Target, a cytochrome from Enterobacteriaceae: MTNETKPLTDFDQMMKDLSAENKPVEFGKYTFYVRPMTVAEYNIHTENDDKLSRDEETIFRCTMNKDGSQMFTNIEQVKLLNVQLRRVLIGNIAHLTLYIDPAVFEKK

Starting nanobody, numbered sequentially along the chain: QVQLVESGGGLVQAGGSLRLSCVVSGSISSFNIMGWYRQAPGKQRELVAAINSDGDTVYVDSVKGRFTISKDNAKKTVYLQMNSLKPEDTADYFCNLLQFGKEVENVWGQGTQVTVSS

Co-folded model of the target and the binder:
Amino acid sequence: MTNETKPLTDFDQMMKDLSAENKPVEFGKYTFYVRPMTVAEYNIHTENDDKLSRDEETIFRCTMNKDGSQMFTNIEQVKLLNVQLRRVLIGNIAHLTLYIDPAVFEKK
Amino acid sequence: QVQLVESGGGLVQAGGSLRLSCVVSGSISSFNIMGWYRQAPGKQRELVAAINSDGDTVYVDSVKGRFTISKDNAKKTVYLQMNSLKPEDTADYFCNLLQFGKEVENVWGQGTQVTVSS
Repeated sequence: MTNETKPLTDFDQMMKDLSAENKPVEFGKYTFYVRPMTVAEYNIHTENDDKLSRDEETIFRCTMNKDGSQMFTNIEQVKLLNVQLRRVLIGNIAHLTLYIDPAVFEKK
Repeated sequence: QVQLVESGGGLVQAGGSLRLSCVVSGSISSFNIMGWYRQAPGKQRELVAAINSDGDTVYVDSVKGRFTISKDNAKKTVYLQMNSLKPEDTADYFCNLLQFGKEVENVWGQGTQVTVSS
């Protein structure tokens, strides 16, 4: 909270900032959270020529719970999601990875 | 509060069969994935089988053709029928529920031990 909070350590502030980077994604009445790929994950993604496994792996790694933890325990759970949800998740992850909103440079 | 209770584990000879049950207490969302995981001593917990709300299933290769996951929505129960059991199937078996609603819930049972003697 703005006026009454104790100062955060550098590590605590970094962890809070990482959680704030997860983008909410609406799918009907459900809210999912995604993060961008890291550089290493992006390289793995782009080097995989198998579109289906590539997208499943990226959804597995980059779909988050609200608290920032990983949502799926096993990649096979991703295979049980419907096609429309998988398209929405991968599309948002890719957008976050490749697009930098100019407003980000003014973020405090 | 959602809780999962597994049952049906025990000691069985190789080649035998067991049926595990997992009963859900509390609300189940219409959008969910349930599954069975197993963990042998000193090993990481691994997926065995999972089933979604529509009844679609996945299995790991080591159990295909031998194990069947199914559910009974009226009883809020998921089953694992384990046939042609092998000593390497010996493990603690855990039920899992991942469900989507106002909040995402990822719930685990306490486990039921399966021991397959040679």

All structures and outcomes came from computational prediction, and none was confirmed by experiment.

## Trial 1

The starting design received Phe31→Met/Lys102→Arg. In CDR1, Phe31 rested against target Tyr30 and Leu85, while Lys102 in CDR3 had no stable partner. Predicted binding improved, and the variant became the parent.

Met31 kept only the Tyr30 contact, and Arg102 grazed target Lys29 and Thr31. Elsewhere, binder Ser30 hydrogen-bonded to Tyr30, Phe100 reached target Leu81, and Gly101 formed a backbone-to-backbone hydrogen bond with Thr31. These indirect gains may have mattered more than either new side chain.

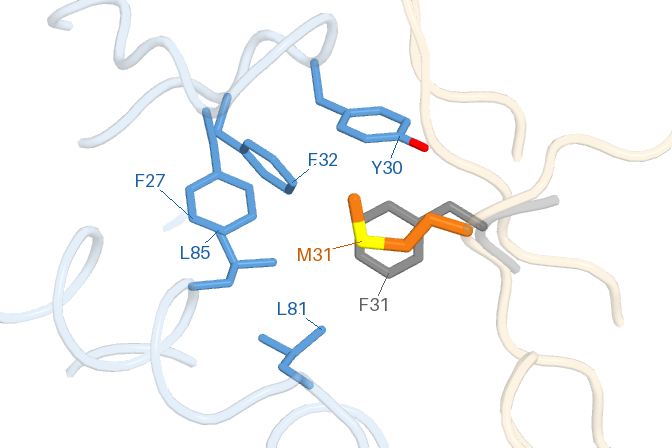
Phe31→Met near target Tyr30 and Leu85, with the old side chain gray, the new one orange and target residues blue. These views use one predicted model apiece and draw its polar contacts as dashes; a bond that most other predictions lack is treated as absent in the text.

## Trial 2

Phe100→Glu/Gly101→Arg altered CDR3. Phe100 sat among target Tyr30, Phe32, Met71, Phe72 and Leu81, and Gly101 bonded to the Thr31 backbone. The variant scored far below the parent and could not be placed reliably on the target. Putting a carboxylate into that hydrophobic pocket was probably costly, though losing glycine may also have contributed.

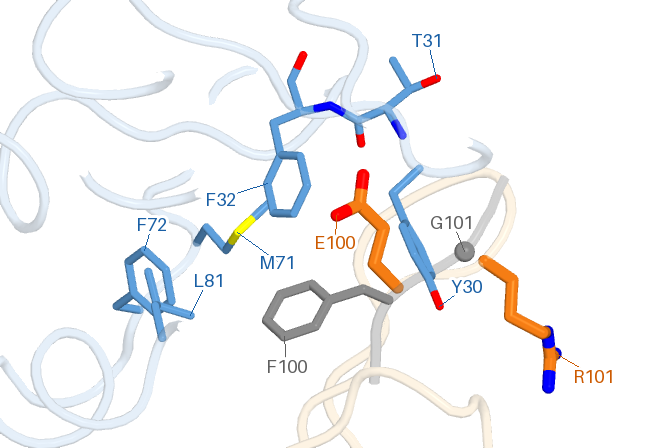
Phe100→Glu/Gly101→Arg overlaid on the parent's pose, with target Tyr30, Thr31, Phe32 and Met71.

## Trial 3

In Asp56→Glu/Leu98→Phe, the CDR2 aspartate had only brushed target Leu80, while the CDR3 leucine lay against target Phe72. Predicted affinity decreased sharply, and the parent was kept. No dependable pose emerged, but a phenyl ring may have been too bulky beside Phe72.

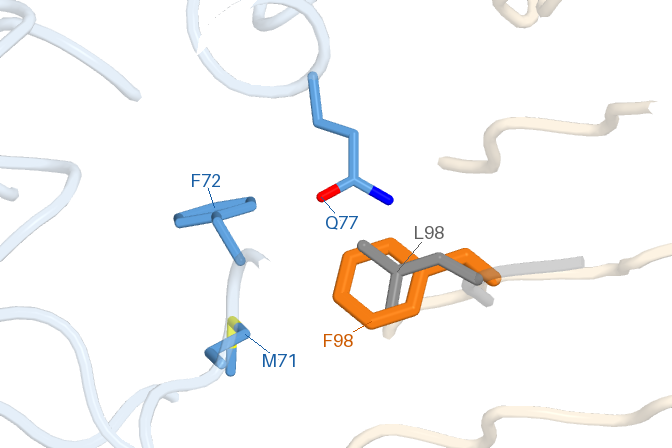
Leu98→Phe beside target Met71, Phe72 and Gln77.

## Trial 4

Met31→Tyr/Val104→Thr replaced a CDR1 contact with target Tyr30 and a CDR3 contact with target Met71. This design was predicted to bind better, and both replacements were carried forward.

Tyr31 packed against Tyr30 and Leu85 and hydrogen-bonded to the backbone of target Asn82, while Thr104 stayed on Met71. Tyrosine plausibly helped by combining ring packing with a polar anchor, although its effect was not isolated.

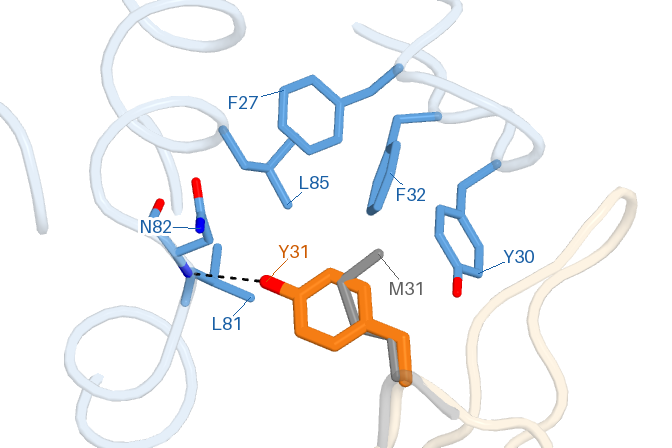
Met31→Tyr with target Tyr30, Asn82 and Leu85.

## Trial 5

Phe100→Tyr/Thr104→Arg changed the ring in the target's hydrophobic pocket and the threonine on target Met71. Predicted binding was greatly reduced, and no trustworthy complex was obtained. The pocket may have offered no partner for a buried hydroxyl, or arginine may have fitted poorly beside Met71.

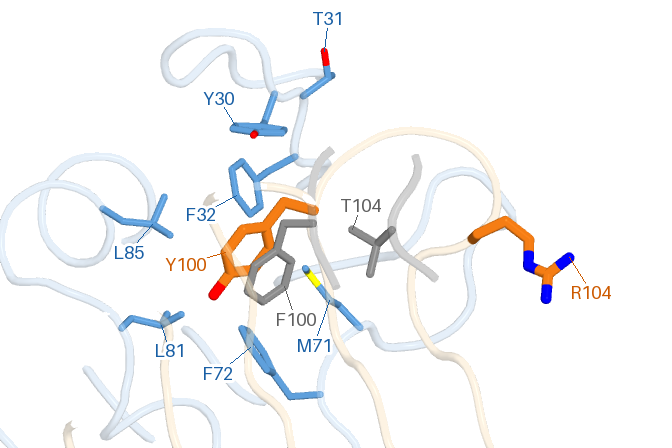
Phe100→Tyr/Thr104→Arg among target Tyr30, Phe32, Met71 and Phe72.

## Trial 6

The replacements were Tyr31→Lys/Asp56→Ser. Tyr31 engaged target Tyr30, Leu85 and Asn82, whereas Asp56 lay at the edge of target Leu80. The variant scored below the parent.

Lys31 retained only Tyr30, and Ser56 had no lasting contact. The binder shifted, gaining contacts through Tyr37, Arg45 and Ala50 but losing others through Ser30, Ile33 and Leu47. Loss of the tyrosine's packing and hydrogen bond was a likely cause.

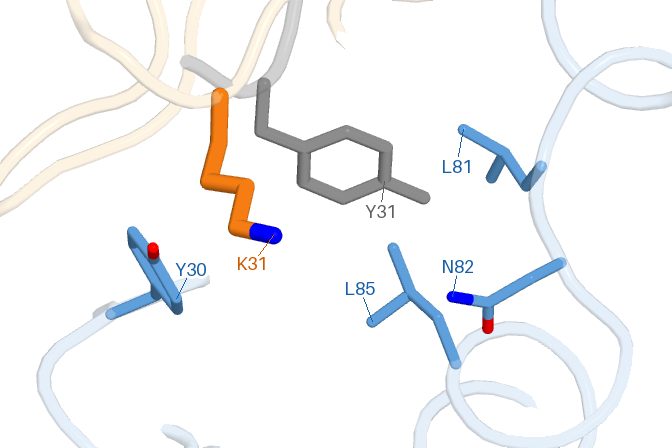
Tyr31→Lys near target Tyr30, Asn82 and Leu85.

## Trial 7

Tyr31→Trp/Gly101→Asp exchanged the residues bonded to the backbones of target Asn82 and Thr31, respectively. The pair was expected to hurt binding severely and was not kept.

Trp31 lay against target Tyr30, Phe32, Met71 and Leu81, Asp101 found no steady partner, and both bonds disappeared. Binder Phe100 lost target Phe72 and Leu81, suggesting that the indole competed for its pocket.

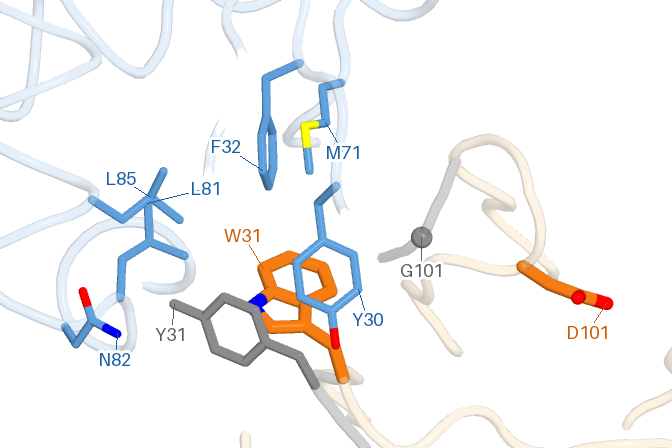
Tyr31→Trp/Gly101→Asp with target Tyr30, Phe32, Met71 and Leu81.

## Trial 8

Ile33→Val/Gly101→Leu shortened a CDR1 side chain touching target Gln77 and Leu80 and replaced the glycine paired with target Thr31. The design was predicted to bind far worse. Its pose was too uncertain to interpret, but leucine may have obstructed the backbone pairing, and valine offered less packing surface.

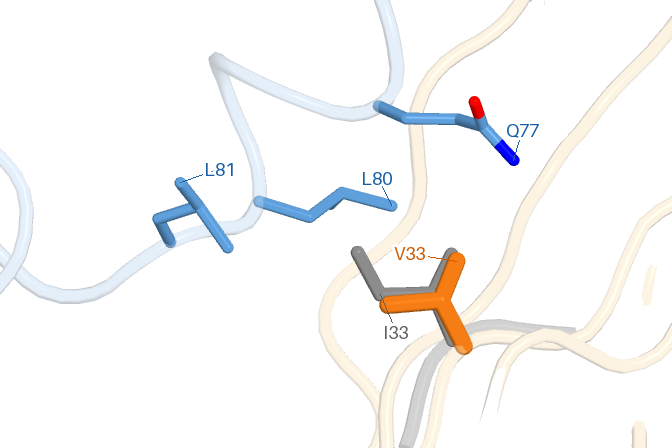
Ile33→Val beside target Gln77, Leu80 and Leu81.

## Trial 9

Tyr31→Ile/Asn96→Gln removed the ring lying on target Tyr30 and Leu85 and lengthened a CDR3 amide that scarcely reached target Gln77. Predicted affinity decreased, so the parent stayed.

Ile31 touched only Tyr30, without the bond to target Asn82. Gln96 hydrogen-bonded to target Thr73 and Gln77, and binder Tyr37 also bonded to Gln77. The losses at position 31 apparently outweighed these gains.

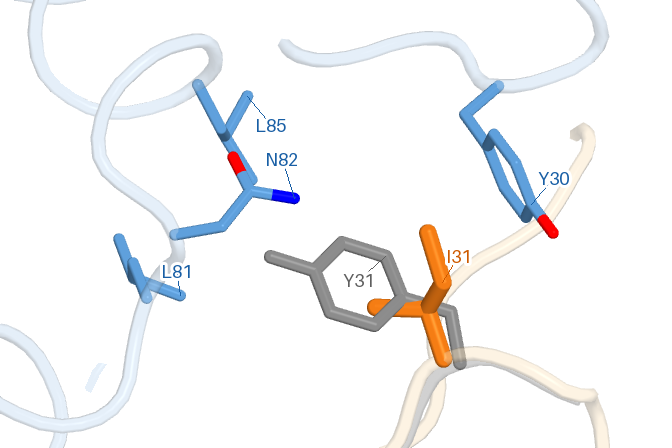
Tyr31→Ile with target Tyr30, Asn82 and Leu85.

## Trial 10

Tyr31→Ile/Asn52→Pro combined the same CDR1 replacement with one in CDR2, where Asn52 leaned on target Leu80 and hydrogen-bonded to its backbone. The result scored far below the parent.

Ile31 again held only target Tyr30, Pro52 made no stable contact, and the pose moved. Proline cannot donate a hydrogen bond and restricts the backbone, which may explain the steeper drop than in trial 9, though Gln96 was also absent here.

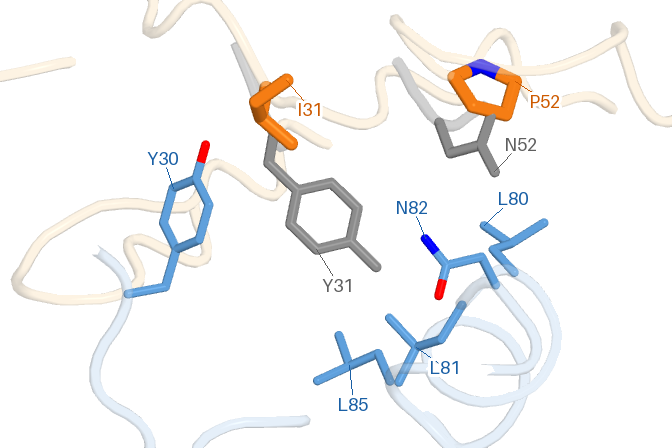
Tyr31→Ile/Asn52→Pro near target Tyr30, Leu80 and Asn82.

## Trial 11

Leu98→Thr/Thr104→Met changed the CDR3 residues resting on target Phe72 and Met71, respectively. Predicted binding fell steeply, and the binder's placement was unresolved. A short, polar threonine may have covered Phe72 poorly, or the longer methionine may have crowded Met71.

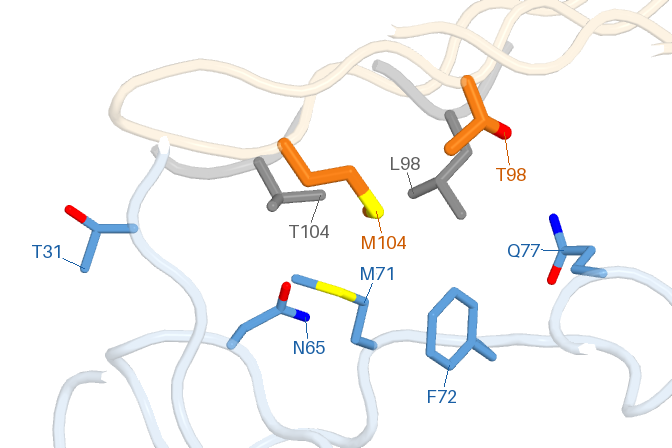
Leu98→Thr/Thr104→Met beside target Met71 and Phe72.

## Trial 12

Phe100→Trp/Gly101→Asp enlarged the ring in the hydrophobic pocket and put a charge where glycine paired with target Thr31. The variant was predicted to bind much worse.

Trp100 kept target Tyr30, Phe32, Met71 and Phe72 but lost Leu81. Asp101 merely skimmed target Lys29 and Tyr30, without the backbone bond. The parallel with trial 7 pointed to aspartate as a liability, without clearing tryptophan.

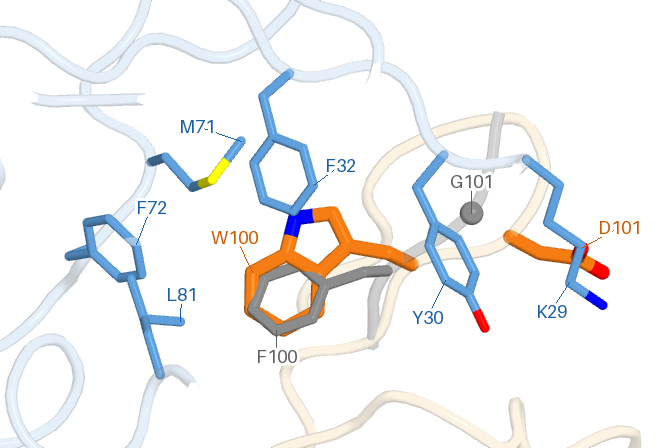
Phe100→Trp/Gly101→Asp among target Lys29, Tyr30, Phe32 and Leu81.

## Trial 13

Arg102→Glu/Thr104→Trp was made in CDR3. In this parent, Arg102 formed a salt bridge with target Glu26, and Thr104 contacted target Met71. Predicted affinity decreased greatly, with no reliable structure to inspect. Repulsion from Glu26 and excess bulk near Met71 were both plausible causes.

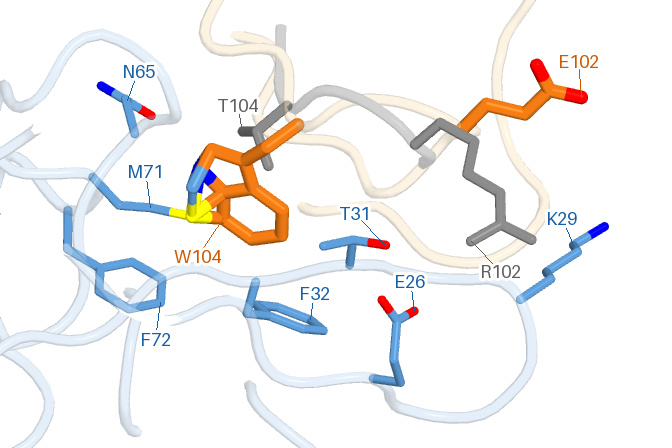
Arg102→Glu/Thr104→Trp with target Glu26, Lys29 and Met71.

## Trial 14

Asn96→Gln/Glu105→Arg replaced the asparagine just within reach of target Gln77 and a CDR3 glutamate with no regular target contact. The variant scored above the parent and took its place.

Gln96 and framework Tyr37 each hydrogen-bonded to target Thr73 and Gln77, while binder Trp108 left Thr73. Arg105 found no steady partner. Glutamine's extra reach probably supported this polar network, although the charge reversal at 105 could have contributed.

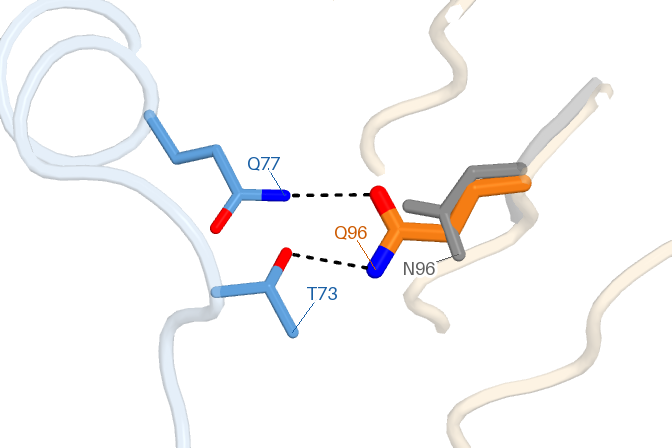
Asn96→Gln beside target Thr73 and Gln77.

## Trial 15

Ala50→Val/Gly101→Phe enlarged a CDR2 residue that grazed target Leu80 and the glycine bonded to target Thr31. Together they were expected to hurt binding substantially.

Val50 packed against Leu80, but Phe101 had no persistent contact. Binder Tyr37 lost its hydrogen bonds, and Phe100 lost target Leu81. Disturbing CDR3 probably cost more than the added packing returned.

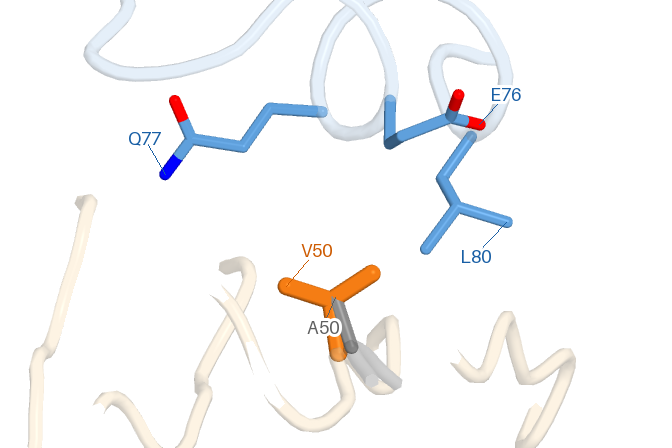
Ala50→Val near target Glu76, Gln77 and Leu80.

## Trial 16

In Ile33→Leu/Asn52→Leu, the isoleucine had touched target Gln77 and Leu80, and the asparagine had both packed and hydrogen-bonded with Leu80. The design scored far below the parent.

The leucines preserved the packing, but the bond to the Leu80 backbone vanished. As in trial 10, this suggested that position 52 needed a donor, though altered branching at 33 may also have mattered.

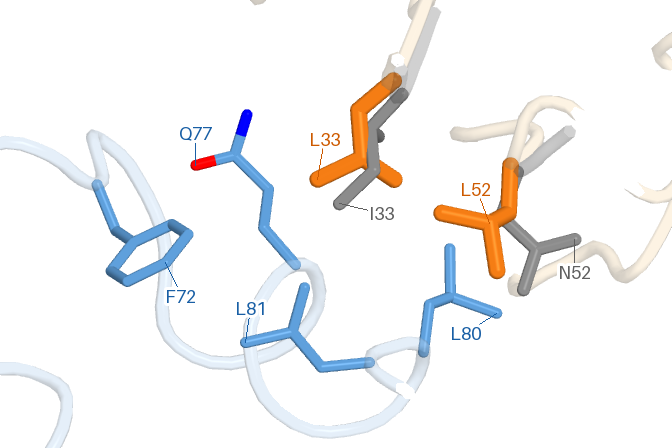
Ile33→Leu/Asn52→Leu with target Gln77 and Leu80.

## Trial 17

Thr57→Ile/Thr104→Lys replaced a CDR2 threonine at the margin of target Leu80 and the CDR3 threonine on target Met71. Predicted binding was strongly reduced, and the parent was retained.

Ile57 remained marginal, and Lys104 lost steady contact. Binder Arg105 instead met Met71 and the target Thr31 backbone, while Gly101 lost its bond there. Lysine seemed to have rearranged the loop unfavorably.

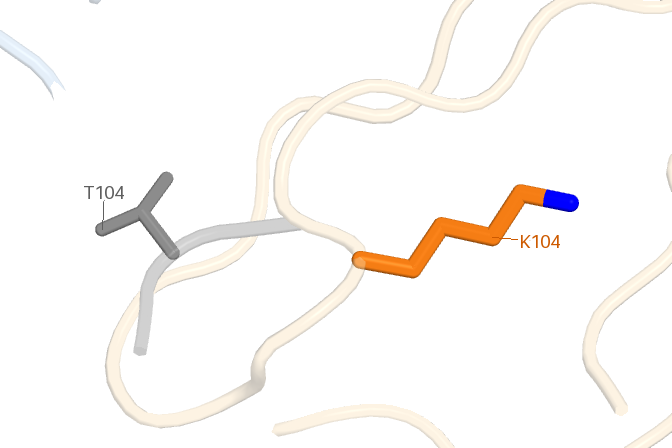
Thr104→Lys with the parent overlaid on the new pose and no target residue near enough to draw.

## The best design and the target's preferences

The design from trial 14 was the best overall and was predicted to bind far better than the start. It carried Phe31→Tyr/Asn96→Gln/Lys102→Arg/Val104→Thr/Glu105→Arg, and its interface was modelled with confidence.

Final sequence: QVQLVESGGGLVQAGGSLRLSCVVSGSISSYNIMGWYRQAPGKQRELVAAINSDGDTVYVDSVKGRFTISKDNAKKTVYLQMNSLKPEDTADYFCQLLQFGRETRNVWGQGTQVTVSS

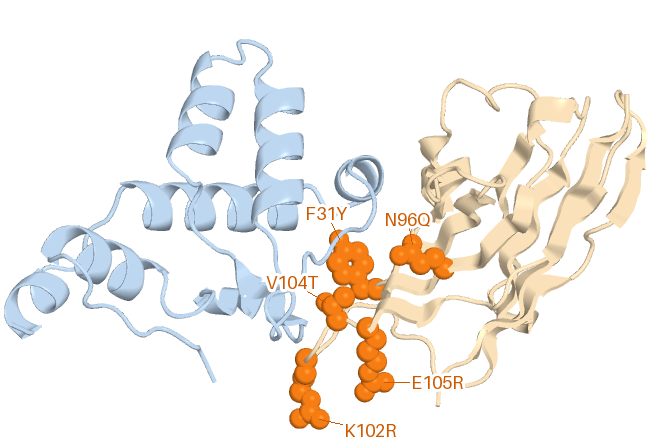
The final complex, with the target pale blue, the binder pale orange and side chains that differ from the start as orange spheres.

Because replacements came in pairs, preferences at single positions remained inferences. In CDR3, the predictions favored Phe100 in the pocket of target Tyr30, Phe32, Met71, Phe72 and Leu81, with Gly101 pairing along the Thr31 backbone. They also favored a medium aliphatic residue, Leu98, on Phe72 and a small branched one, Thr104, on Met71. Binder Glu103 added a salt bridge to target Lys66.

Around this core, the predictions favored side chains able to hydrogen-bond: Tyr31 packing on target Tyr30 and Leu85 while reaching the Asn82 backbone, Asn52 at the Leu80 backbone, and Gln96 with Tyr37 at Thr73 and Gln77. Binder Ile33, Leu47 and Val58 supplied nonpolar packing between target Asn74 and Leu80.

The predictions disfavored designs with any tested side chain at binder position 101, a more polar or larger residue at 100, long or bulky residues at 104, phenylalanine or threonine at 98, or no hydrogen-bond donor at 52.